The surface this nanobody covers is made mostly of helices, with some loop alongside, and it mixes charged and polar side chains with hydrophobic ones. It belongs to a bacterial DNA primase DnaB-helicase binding domain-containing protein, of which the sequence here may be a single domain.

The target: MSFKFLYLRRGKNLQDEGDRLAYIEEVLKEIAKLSKAVEKDHYLRQLATEFSLSLDALKQQQQIYLSENKNLQSRGSPAKSLW

The starting nanobody: QVQLVESGGGLVQAGGSLRLSCAASGSTSRMFNVGWYRQAPGKQREVVATSTYTGTTDYADSVKGRFTISRDNDKNTVDLQMNNLKPEDTADYYCRASFLRRGRGFLNYWGQGTQVTVSS

The two are predicted to dock like this:
């Protein structure tokens, strides 16, 4: 949802590395809440294009996060998605 | 080329404490997501603690309440405070960090490791 991303940008200078990384993390967290794979892929491509990033590299980073979360889970704990 | 260098390992008695530190060199970029892993002899490498850029942390059940991950984005470091150490915490400890590279995306790096030995 594009207006959520506009809201997440409020008060940030995306030329500043700290603000840029915080924004990217917040956007990835919102994308992770989406239920449809087609929508997730659409917004991941949009993020990749905006910051001149490789879509494959974003997906690899996501796989590392998922692997870490899976290995940190105790038995019976619900999975938490940060992205 | 980014290098991650761990320090702070050593020999400690059970019940003791150690603080591990991981520092990035050779980069002007901040660490994004970071994690501490460990590998005991004959075991698979396992994640111990993670921190997102904005500071959401998570821990393996075996270390919750005893270990604390913290980061300093300005110094580009990540630390692991380990309290109430047990012999089963004996392992090589590795940090992992991701870095954003314009035109490439996120790149992931590993340190060489630091040894922690907890004697009974």
């Amino acid at each position: 949802m594009s207006f959520k991303f506009l809201y997440l940008r409020r008060g940030k200078n995306l030329q500043d590395e700290g603000d840029r990384l915080a924004y990217i993390e917040e956007v990835l967290k919102e994308i992770a809440k989406l239920s449809k794979a087609v929508e997730k892929d659409h917004y991941l491509r949009q993020l990749a294009t905006e910051f001149s990033l490789s879509l494959d590299a974003l997906k690899q980073q996501q796989q590392i996060y998922l692997s870490e979360n899976k290995n940190l889970q105790s038995r019976g704990s619900p999975a938490k998605s940060l992205w | 080329q980014v290098q991650l260098v761990e320090s702070g390992g050593g020999l400690v008695q059970a019940g003791g404490s150690l603080r591990l530190s991981c520092a990035a060199s050779g980069s002007t970029s901040r660490m994004f997501n970071v994690g501490w892993y460990r590998q005991a002899p004959g075991k698979q490498r396992e994640v111990v603690a993670t921190s997102t850029y904005t500071g959401t942390t998570d821990y393996a059940d075996s270390v919750k309440g005893r270990f604390t991950i913290s980061r300093d984005n300005d110094k580009n470091t990540v630390d692991l405070q380990m309290n109430n150490l047990k012999p089963e915490d004996t392992a090589d400890y590795y940090c992992r960090a991701s870095f954003l590279r314009r035109g490439r995306g996120f790149l992931n790096y590993w340190g060489q490791g630091t040894q922690v030995t907890v004697s009974s």

Residues are numbered sequentially along each chain, without an antibody numbering scheme. Every structure and outcome below comes from a computer model, and none has been measured in the lab. Each edit is made to the best design so far, which at first is the starting nanobody.

Changing Ser29 to Ala, in the binder's CDR1, leaves predicted binding about where it was. Both side chains only graze the target's Glu17, so the serine hydroxyl seems to contribute little. The edit is not kept.

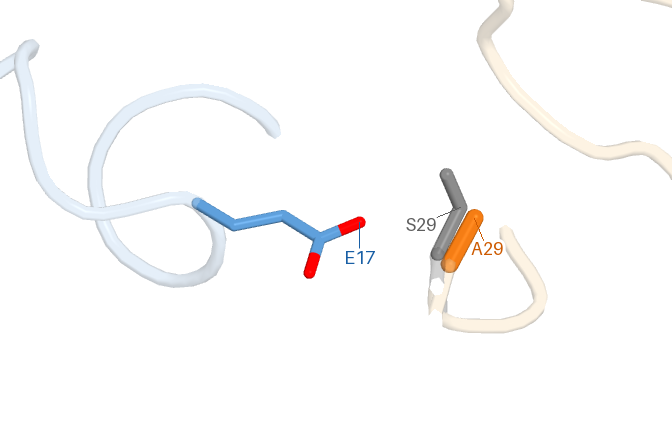
Ser29 to Ala beside the target's Glu17, with the old side chain in gray, the new one in orange and the target in blue. Throughout, dashed lines are the polar contacts of just the one model drawn; the text follows the consensus of the predictions, so the two can differ.

Ser29 to His also makes no real difference to predicted affinity. The longer histidine reaches the target's Glu17 and forms a hydrogen bond, but at the edge of an interface such a bond may do little more than replace one with water. Serine stays.

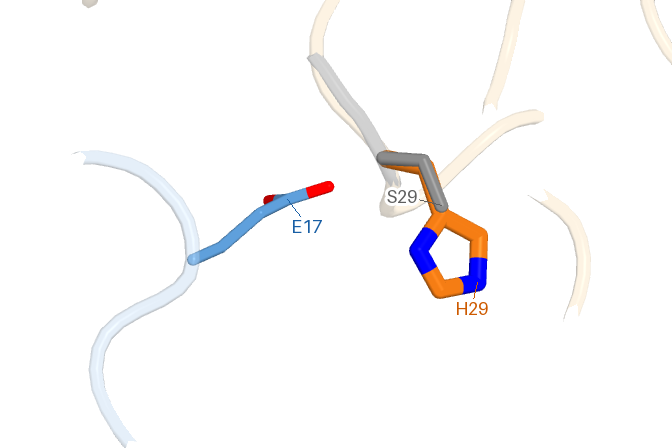
Ser29 to His, with the target's Glu17.

The next design pairs Asn33 to Thr in CDR1 with Ser98 to Leu in CDR3, and it scores level with the start. Thr33 stays against the target's Trp83 and gains a hydrogen bond to its Gln61, while Leu98 cannot make the bond that serine had with that glutamine. The binder repositions, and its framework Tyr37 leaves the target's Glu68. Gains and losses may cancel, and neither edit is kept.

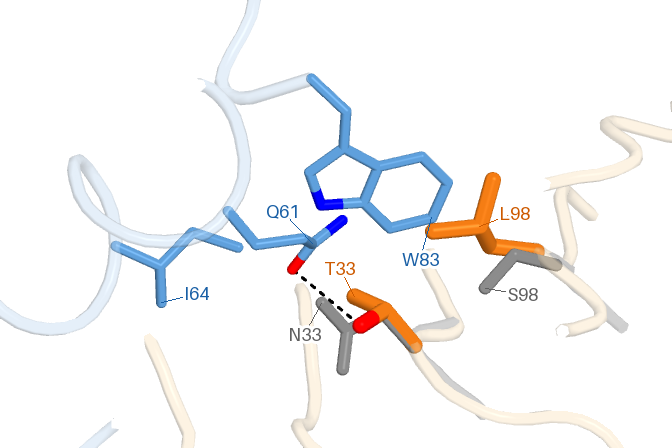
Asn33 to Thr and Ser98 to Leu, with the old binder laid onto the new pose, near the target's Gln61, Ile64 and Trp83.

With Phe32 to Leu in CDR1, computed binding holds steady. The phenylalanine lies against the target's Leu21, Glu25 and Trp83, whereas the smaller leucine retains only Leu21. The binder's Asn33 picks up contacts with the target's Glu25 and Tyr65, which may compensate. A nonaromatic hydrophobic residue is tolerated here, but Phe32 remains.

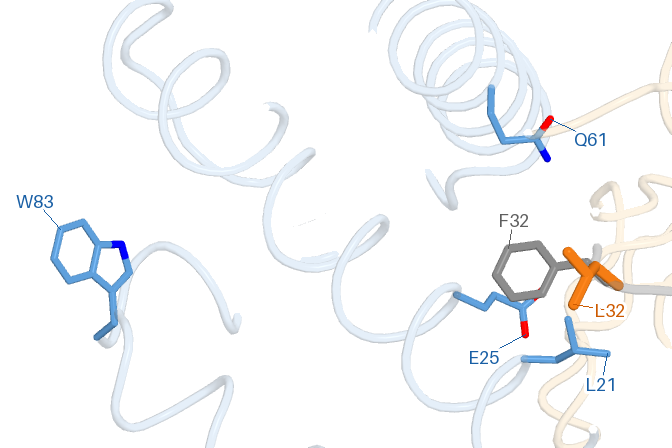
Phe32 to Leu, with the target's Leu21, Glu25, Gln61 and Trp83.

Asp58 to Asn, in CDR2, has no clear effect on predicted binding. The neutral amide still rests on the target's Leu72 and adds a hydrogen bond to its Asn69, while elsewhere the binder's Asn108 loses its bond to the target's Gln61. The start is still the best design so far.

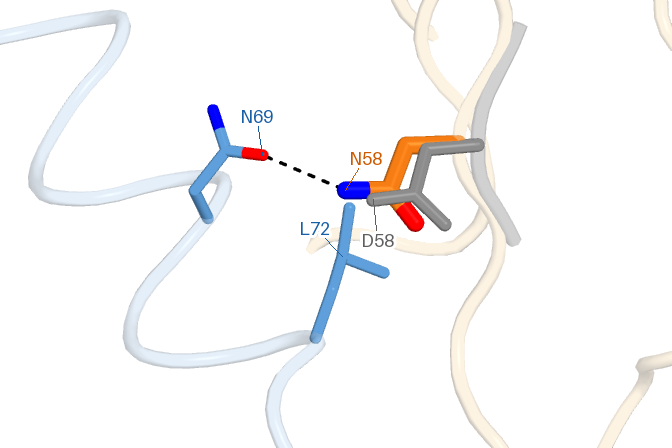
Asp58 to Asn, with the target's Asn69 and Leu72.

Two CDR3 edits together, Gly105 to Asp and Asn108 to Val, are predicted to strengthen binding. Asp105, like the glycine, only brushes the target near Ser54 and Ala57. Val108 gives up a hydrogen bond to the target's Gln61 but stays against its Ile64, a natural partner for a hydrophobic side chain. Meanwhile the binder's Asn33 bonds to Gln61, and its Phe32 gains contact with that glutamine and the target's Leu28. Neither edit is tested alone, so the credit cannot be divided. Both are carried forward.

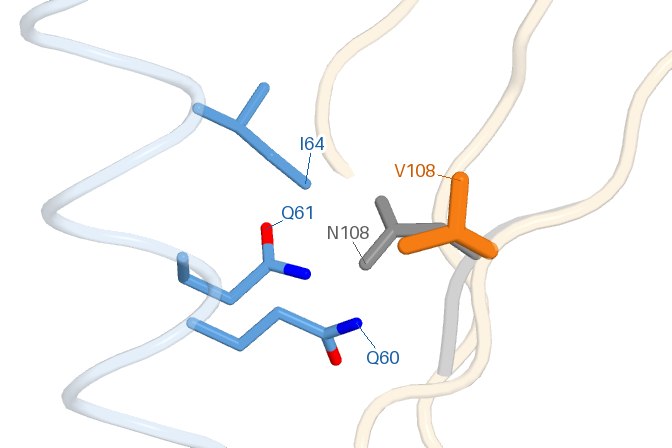
Asn108 to Val, with the target's Gln60, Gln61 and Ile64.

Leu100 to Lys, also in CDR3, sends predicted affinity sharply down. The leucine nestles against the target's Leu21 and Leu53, and with lysine the model cannot place the binder reliably. There are no new contacts to interpret, but a likely cause is the cost of putting a charge into a greasy patch. Leu100 stays.

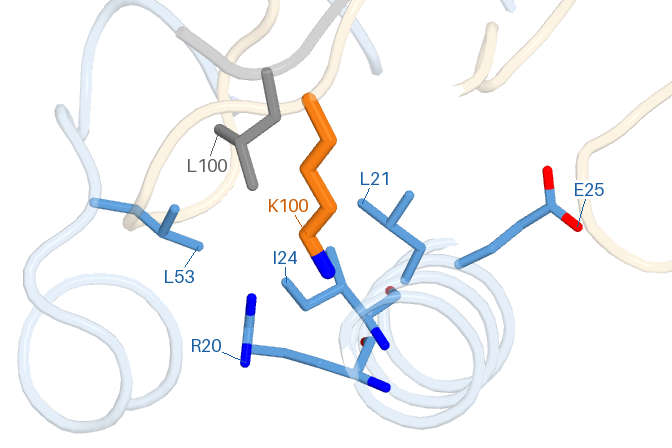
Leu100 to Lys, with the variant laid onto the earlier pose among the target's Arg20, Leu21, Ile24, Glu25 and Leu53.

Computed binding goes up with Ser98 to Thr. The serine's hydrogen bond to the target's Gln61 disappears, and the threonine makes only a glancing contact with its Leu82, so local contacts do not explain the gain. The binder does settle differently: its Arg30 lies against the target's Glu17 and Gly18, and its Asn33 against Trp83, while its Tyr37 loses the bond to Glu68. Threonine's added methyl group may favor this seating. This becomes the best design so far.

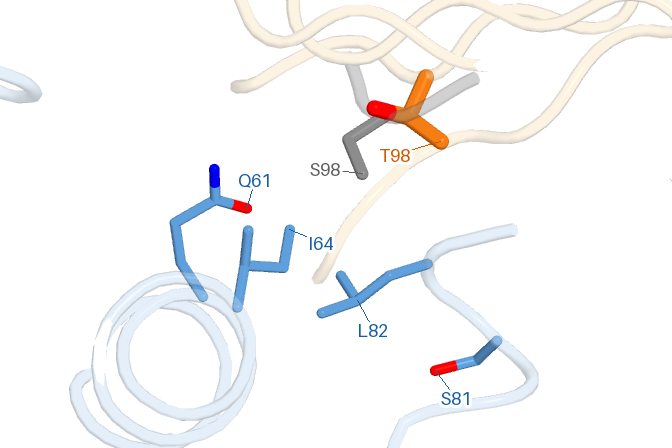
Ser98 to Thr, with the target's Gln61, Ile64, Ser81 and Leu82.

Asn33 to Asp is predicted to weaken binding. Aspartate has nearly the same shape and preserves both the hydrogen bond to the target's Gln61 and the contact with its Trp83. However, it brings a negative charge close to the target's Glu25, and the binder moves. Repulsion is the likely explanation, consistent with neutral threonine being tolerated here in the earlier paired edit. Asn33 is retained.

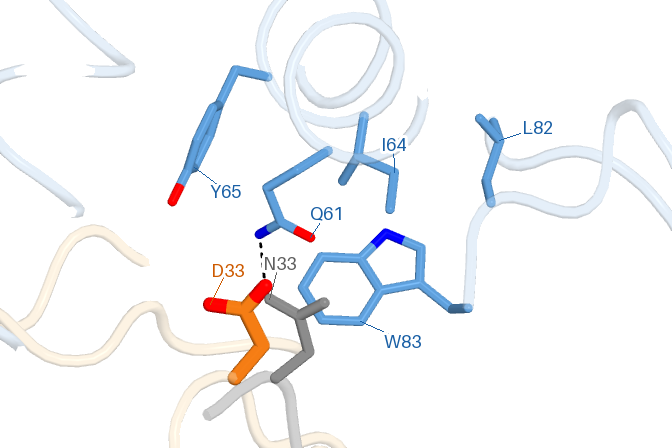
Asn33 to Asp, with the target's Gln61, Ile64, Tyr65, Leu82 and Trp83.

When the binder's Thr54 is changed to Pro, in CDR2, predicted affinity falls steeply. The threonine sits against the target's Ala22 and Glu25, bonds to Glu25 through both backbone and side chain, and also bonds to its Lys29. Proline has neither a backbone NH nor a hydroxyl, and it keeps only a faint touch on Ala22 as the binder changes position. Losing that network probably explains the drop, and the edit is discarded.

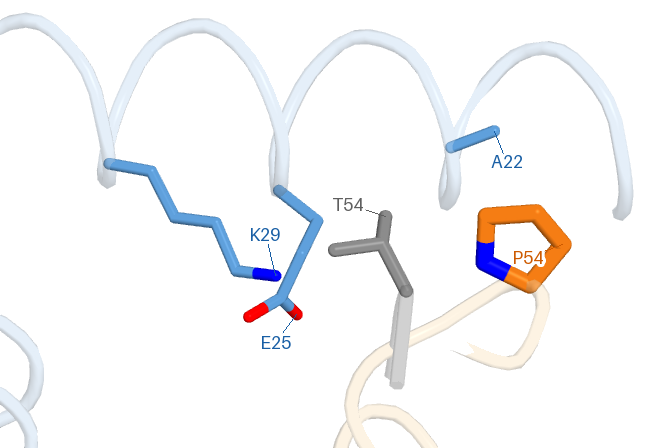
Thr54 to Pro, with the target's Ala22, Glu25 and Lys29.

A design with Phe32 to Tyr scores far below the best design so far. The ring still meets the target's Leu21 and Gln61 and now reaches its Glu25 too, so the contacts alone do not account for the loss. Since leucine was tolerated earlier, one reading is that the site accepts hydrophobic side chains but has no good place for a hydroxyl. Phenylalanine stays.

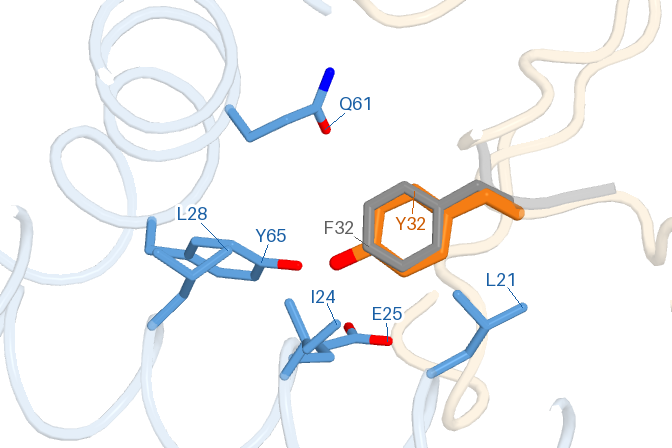
Phe32 to Tyr, with the target's Leu21, Ile24, Glu25, Leu28, Gln61 and Tyr65.

Combining Ser51 to Thr with Tyr59 to Phe, both in CDR2, is predicted to diminish binding. Neither position has much direct contact: residue 51 loses a light touch on the target's Trp83, and residue 59 skims its Leu72 either way. Yet the binder reorients, with its Tyr37 returning to the target's Glu68, its Asn33 losing the bond to Gln61 and its Thr50 leaving Trp83. The effect may be indirect and cannot be assigned to either edit. Both are dropped.

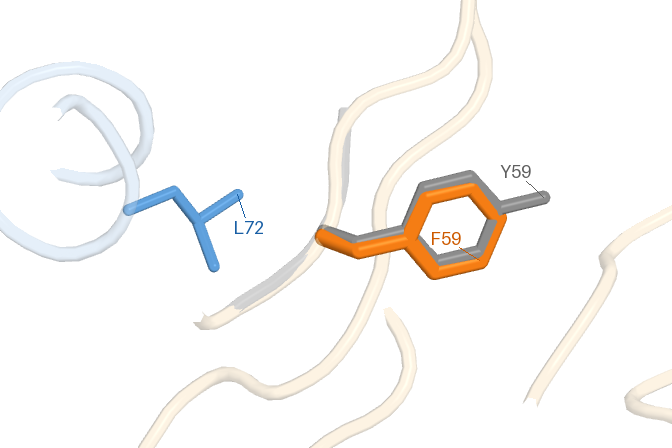
Tyr59 to Phe, with the old binder laid onto the new pose, beside the target's Leu72.

Thr50 to Ser, in CDR2, leaves computed binding essentially unchanged. Without the methyl group, the residue loses the target's Leu72 but stays against its Trp83, which suggests that the leucine contact is dispensable. The edit is not adopted.

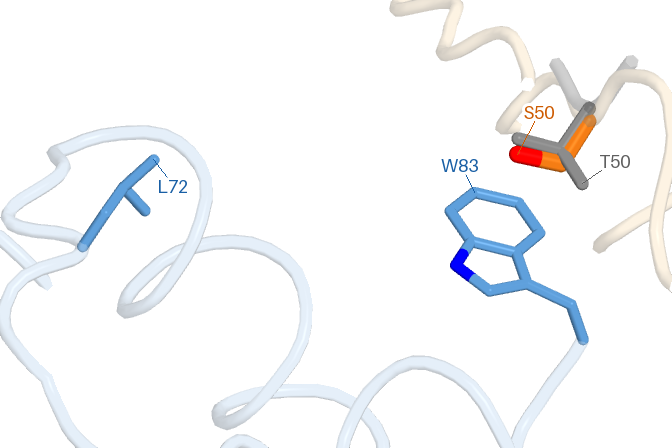
Thr50 to Ser, with the target's Leu72 and Trp83.

Phe106 to Glu, in CDR3, is predicted to weaken binding greatly. The phenylalanine covers the target's Ala57, Gln61 and Leu82, and with glutamate the model finds no trustworthy arrangement for the complex. Replacing a broad nonpolar ring with a carboxylate that prefers water probably removes an anchor. Phe106 is kept.

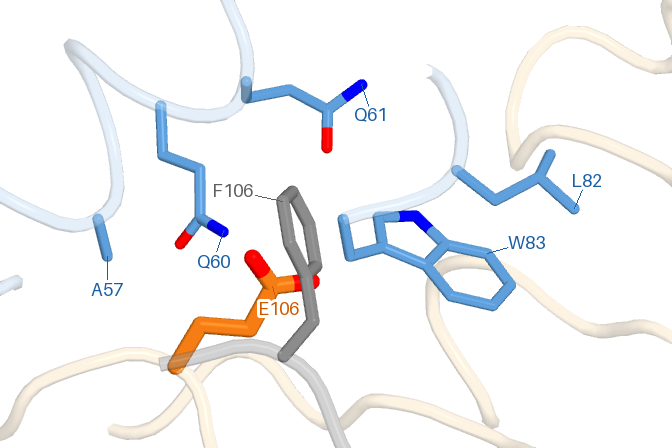
Phe106 to Glu, with the target's Ala57, Gln60, Gln61, Leu82 and Trp83.

Predicted affinity hardly moves with Arg104 to Lys in CDR3. Arginine makes only marginal contact with the target's Ser54 and Ala57, and lysine with Ser54 alone. The swap preserves the charge at a peripheral position, and the best design so far is unchanged.

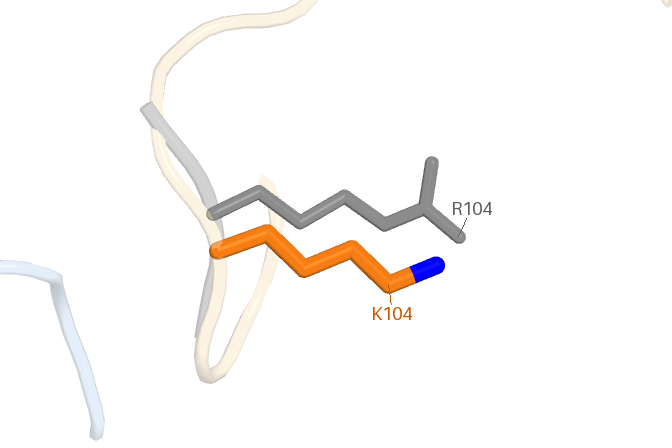
Arg104 to Lys, with no target residue close enough to be drawn.

With Phe32 to Leu and Phe106 to Leu together, computed binding goes down. Leu32 keeps the target's Leu21 and Gln61, while Leu106 keeps Ala57 and Gln61 but trades Leu82 for Gln60. The binder slides, and its Asn33 and Thr50 both come away from the target's Trp83. The earlier tolerance of Leu32 points toward the lost ring at 106, though that test used a different background and the two edits may interact. Both phenylalanines stay.

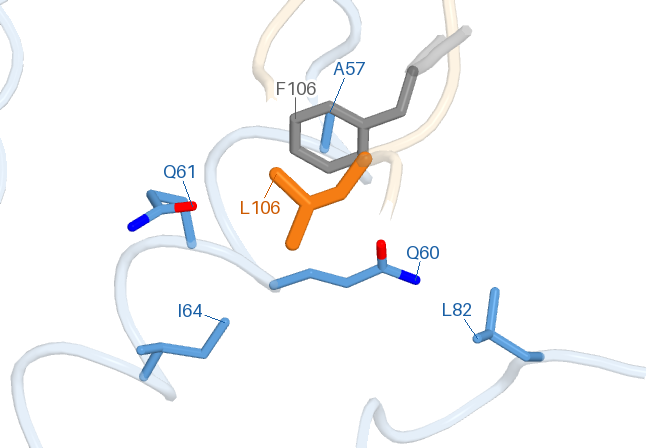
Phe106 to Leu, with the target's Ala57, Gln60, Gln61, Ile64 and Leu82.

Arg30 to Lys in CDR1, made alongside Arg101 to Glu in CDR3, lowers predicted affinity by a wide margin. Lys30 retains the backbone hydrogen bond and packing with the target's Glu17 but loses its Gly18. Glu101 gives up arginine's slight contact with the target's Leu53. In the altered fit, the binder's Asn33 and Thr50 leave the target's Trp83, and its Thr54 loses the bond to Lys29. Reversing a charge near a surface with several glutamates could be costly, but neither edit is isolated, and neither is kept.

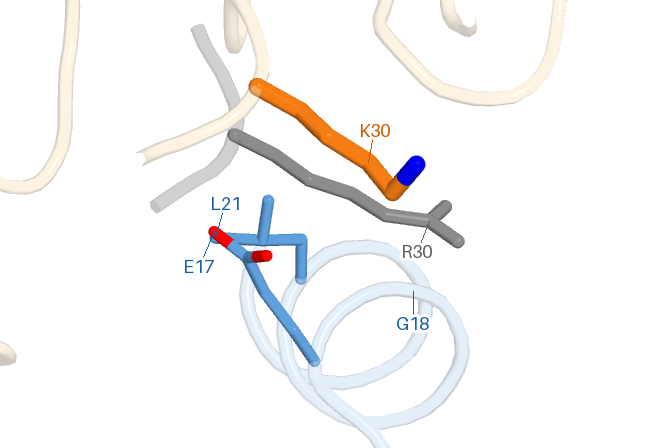
Arg30 to Lys, with the target's Glu17, Gly18 and Leu21.

Thr50 to Asn is predicted to boost binding. Like serine at this position, asparagine lets go of the target's Leu72 and stays against its Trp83, and the binder's Arg96 also stops leaning on that tryptophan. These changes do not explain why asparagine helps when serine does not, although its flat amide might suit the indole ring better. The edit is kept.

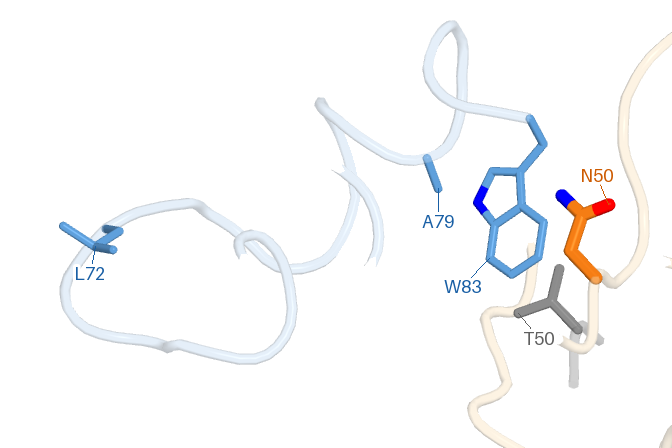
Thr50 to Asn, with the target's Leu72, Ala79 and Trp83.

That design is the best overall, and its sequence is: QVQLVESGGGLVQAGGSLRLSCAASGSTSRMFNVGWYRQAPGKQREVVANSTYTGTTDYADSVKGRFTISRDNDKNTVDLQMNNLKPEDTADYYCRATFLRRGRDFLVYWGQGTQVTVSS

It carries Thr50 to Asn, Ser98 to Thr, Gly105 to Asp and Asn108 to Val. It scores far above the starting nanobody, with a confidently modelled interface, though whether it really binds is unknown.

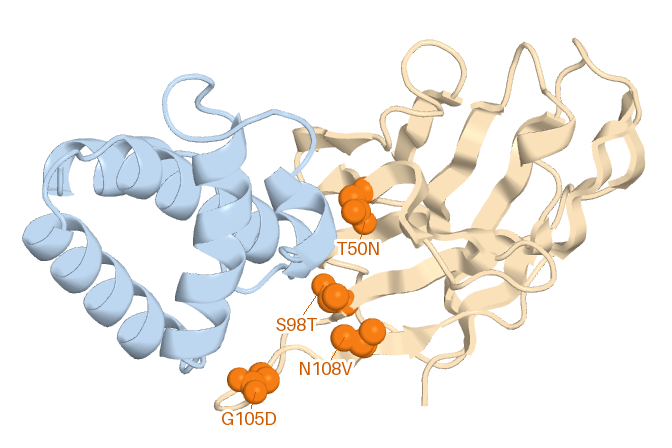
The whole final complex, with the target in pale blue, the binder in pale orange and the side chains that differ from the start as orange spheres.

The predictions favor a binder with hydrophobic side chains at three positions. Leu100 meets the target's Leu21 and Leu53, Phe32 meets its Leu21 and Gln61, and Phe106 covers its Ala57 and Gln61. Lysine at 100, tyrosine at 32 and glutamate at 106 are all strongly disfavored. Leucine can serve at 32 in the starting design, but replacing both rings with leucine carries a predicted cost.

Around those anchors, the models favor well-placed polar groups. The binder's Thr52, Tyr53 and Thr54 all hydrogen-bond to the target's Glu25, and position 54 appears to need a backbone NH, a hydroxyl or both, so proline is one to avoid. Binder position 33, which bonds to the target's Gln61 near Glu25, does better with a neutral amide than with an acid. At the margins of the final model, the binder's Arg30 holds the target's Glu17, its Arg102 and Gly103 bond to the target's Ser52, and its Asp105 bonds to the target's Ser54.

The predictions also favor the seating that comes with Thr98, and asparagine at 50 beside the target's Trp83. That tryptophan ends the sequence shown, so its contacts could differ in a longer protein. Asp105 and Val108 are supported only as a pair. Binder positions 29, 58 and 104 accept the edits tried with little change, and an extra hydrogen bond at the rim is not enough by itself to raise predicted affinity.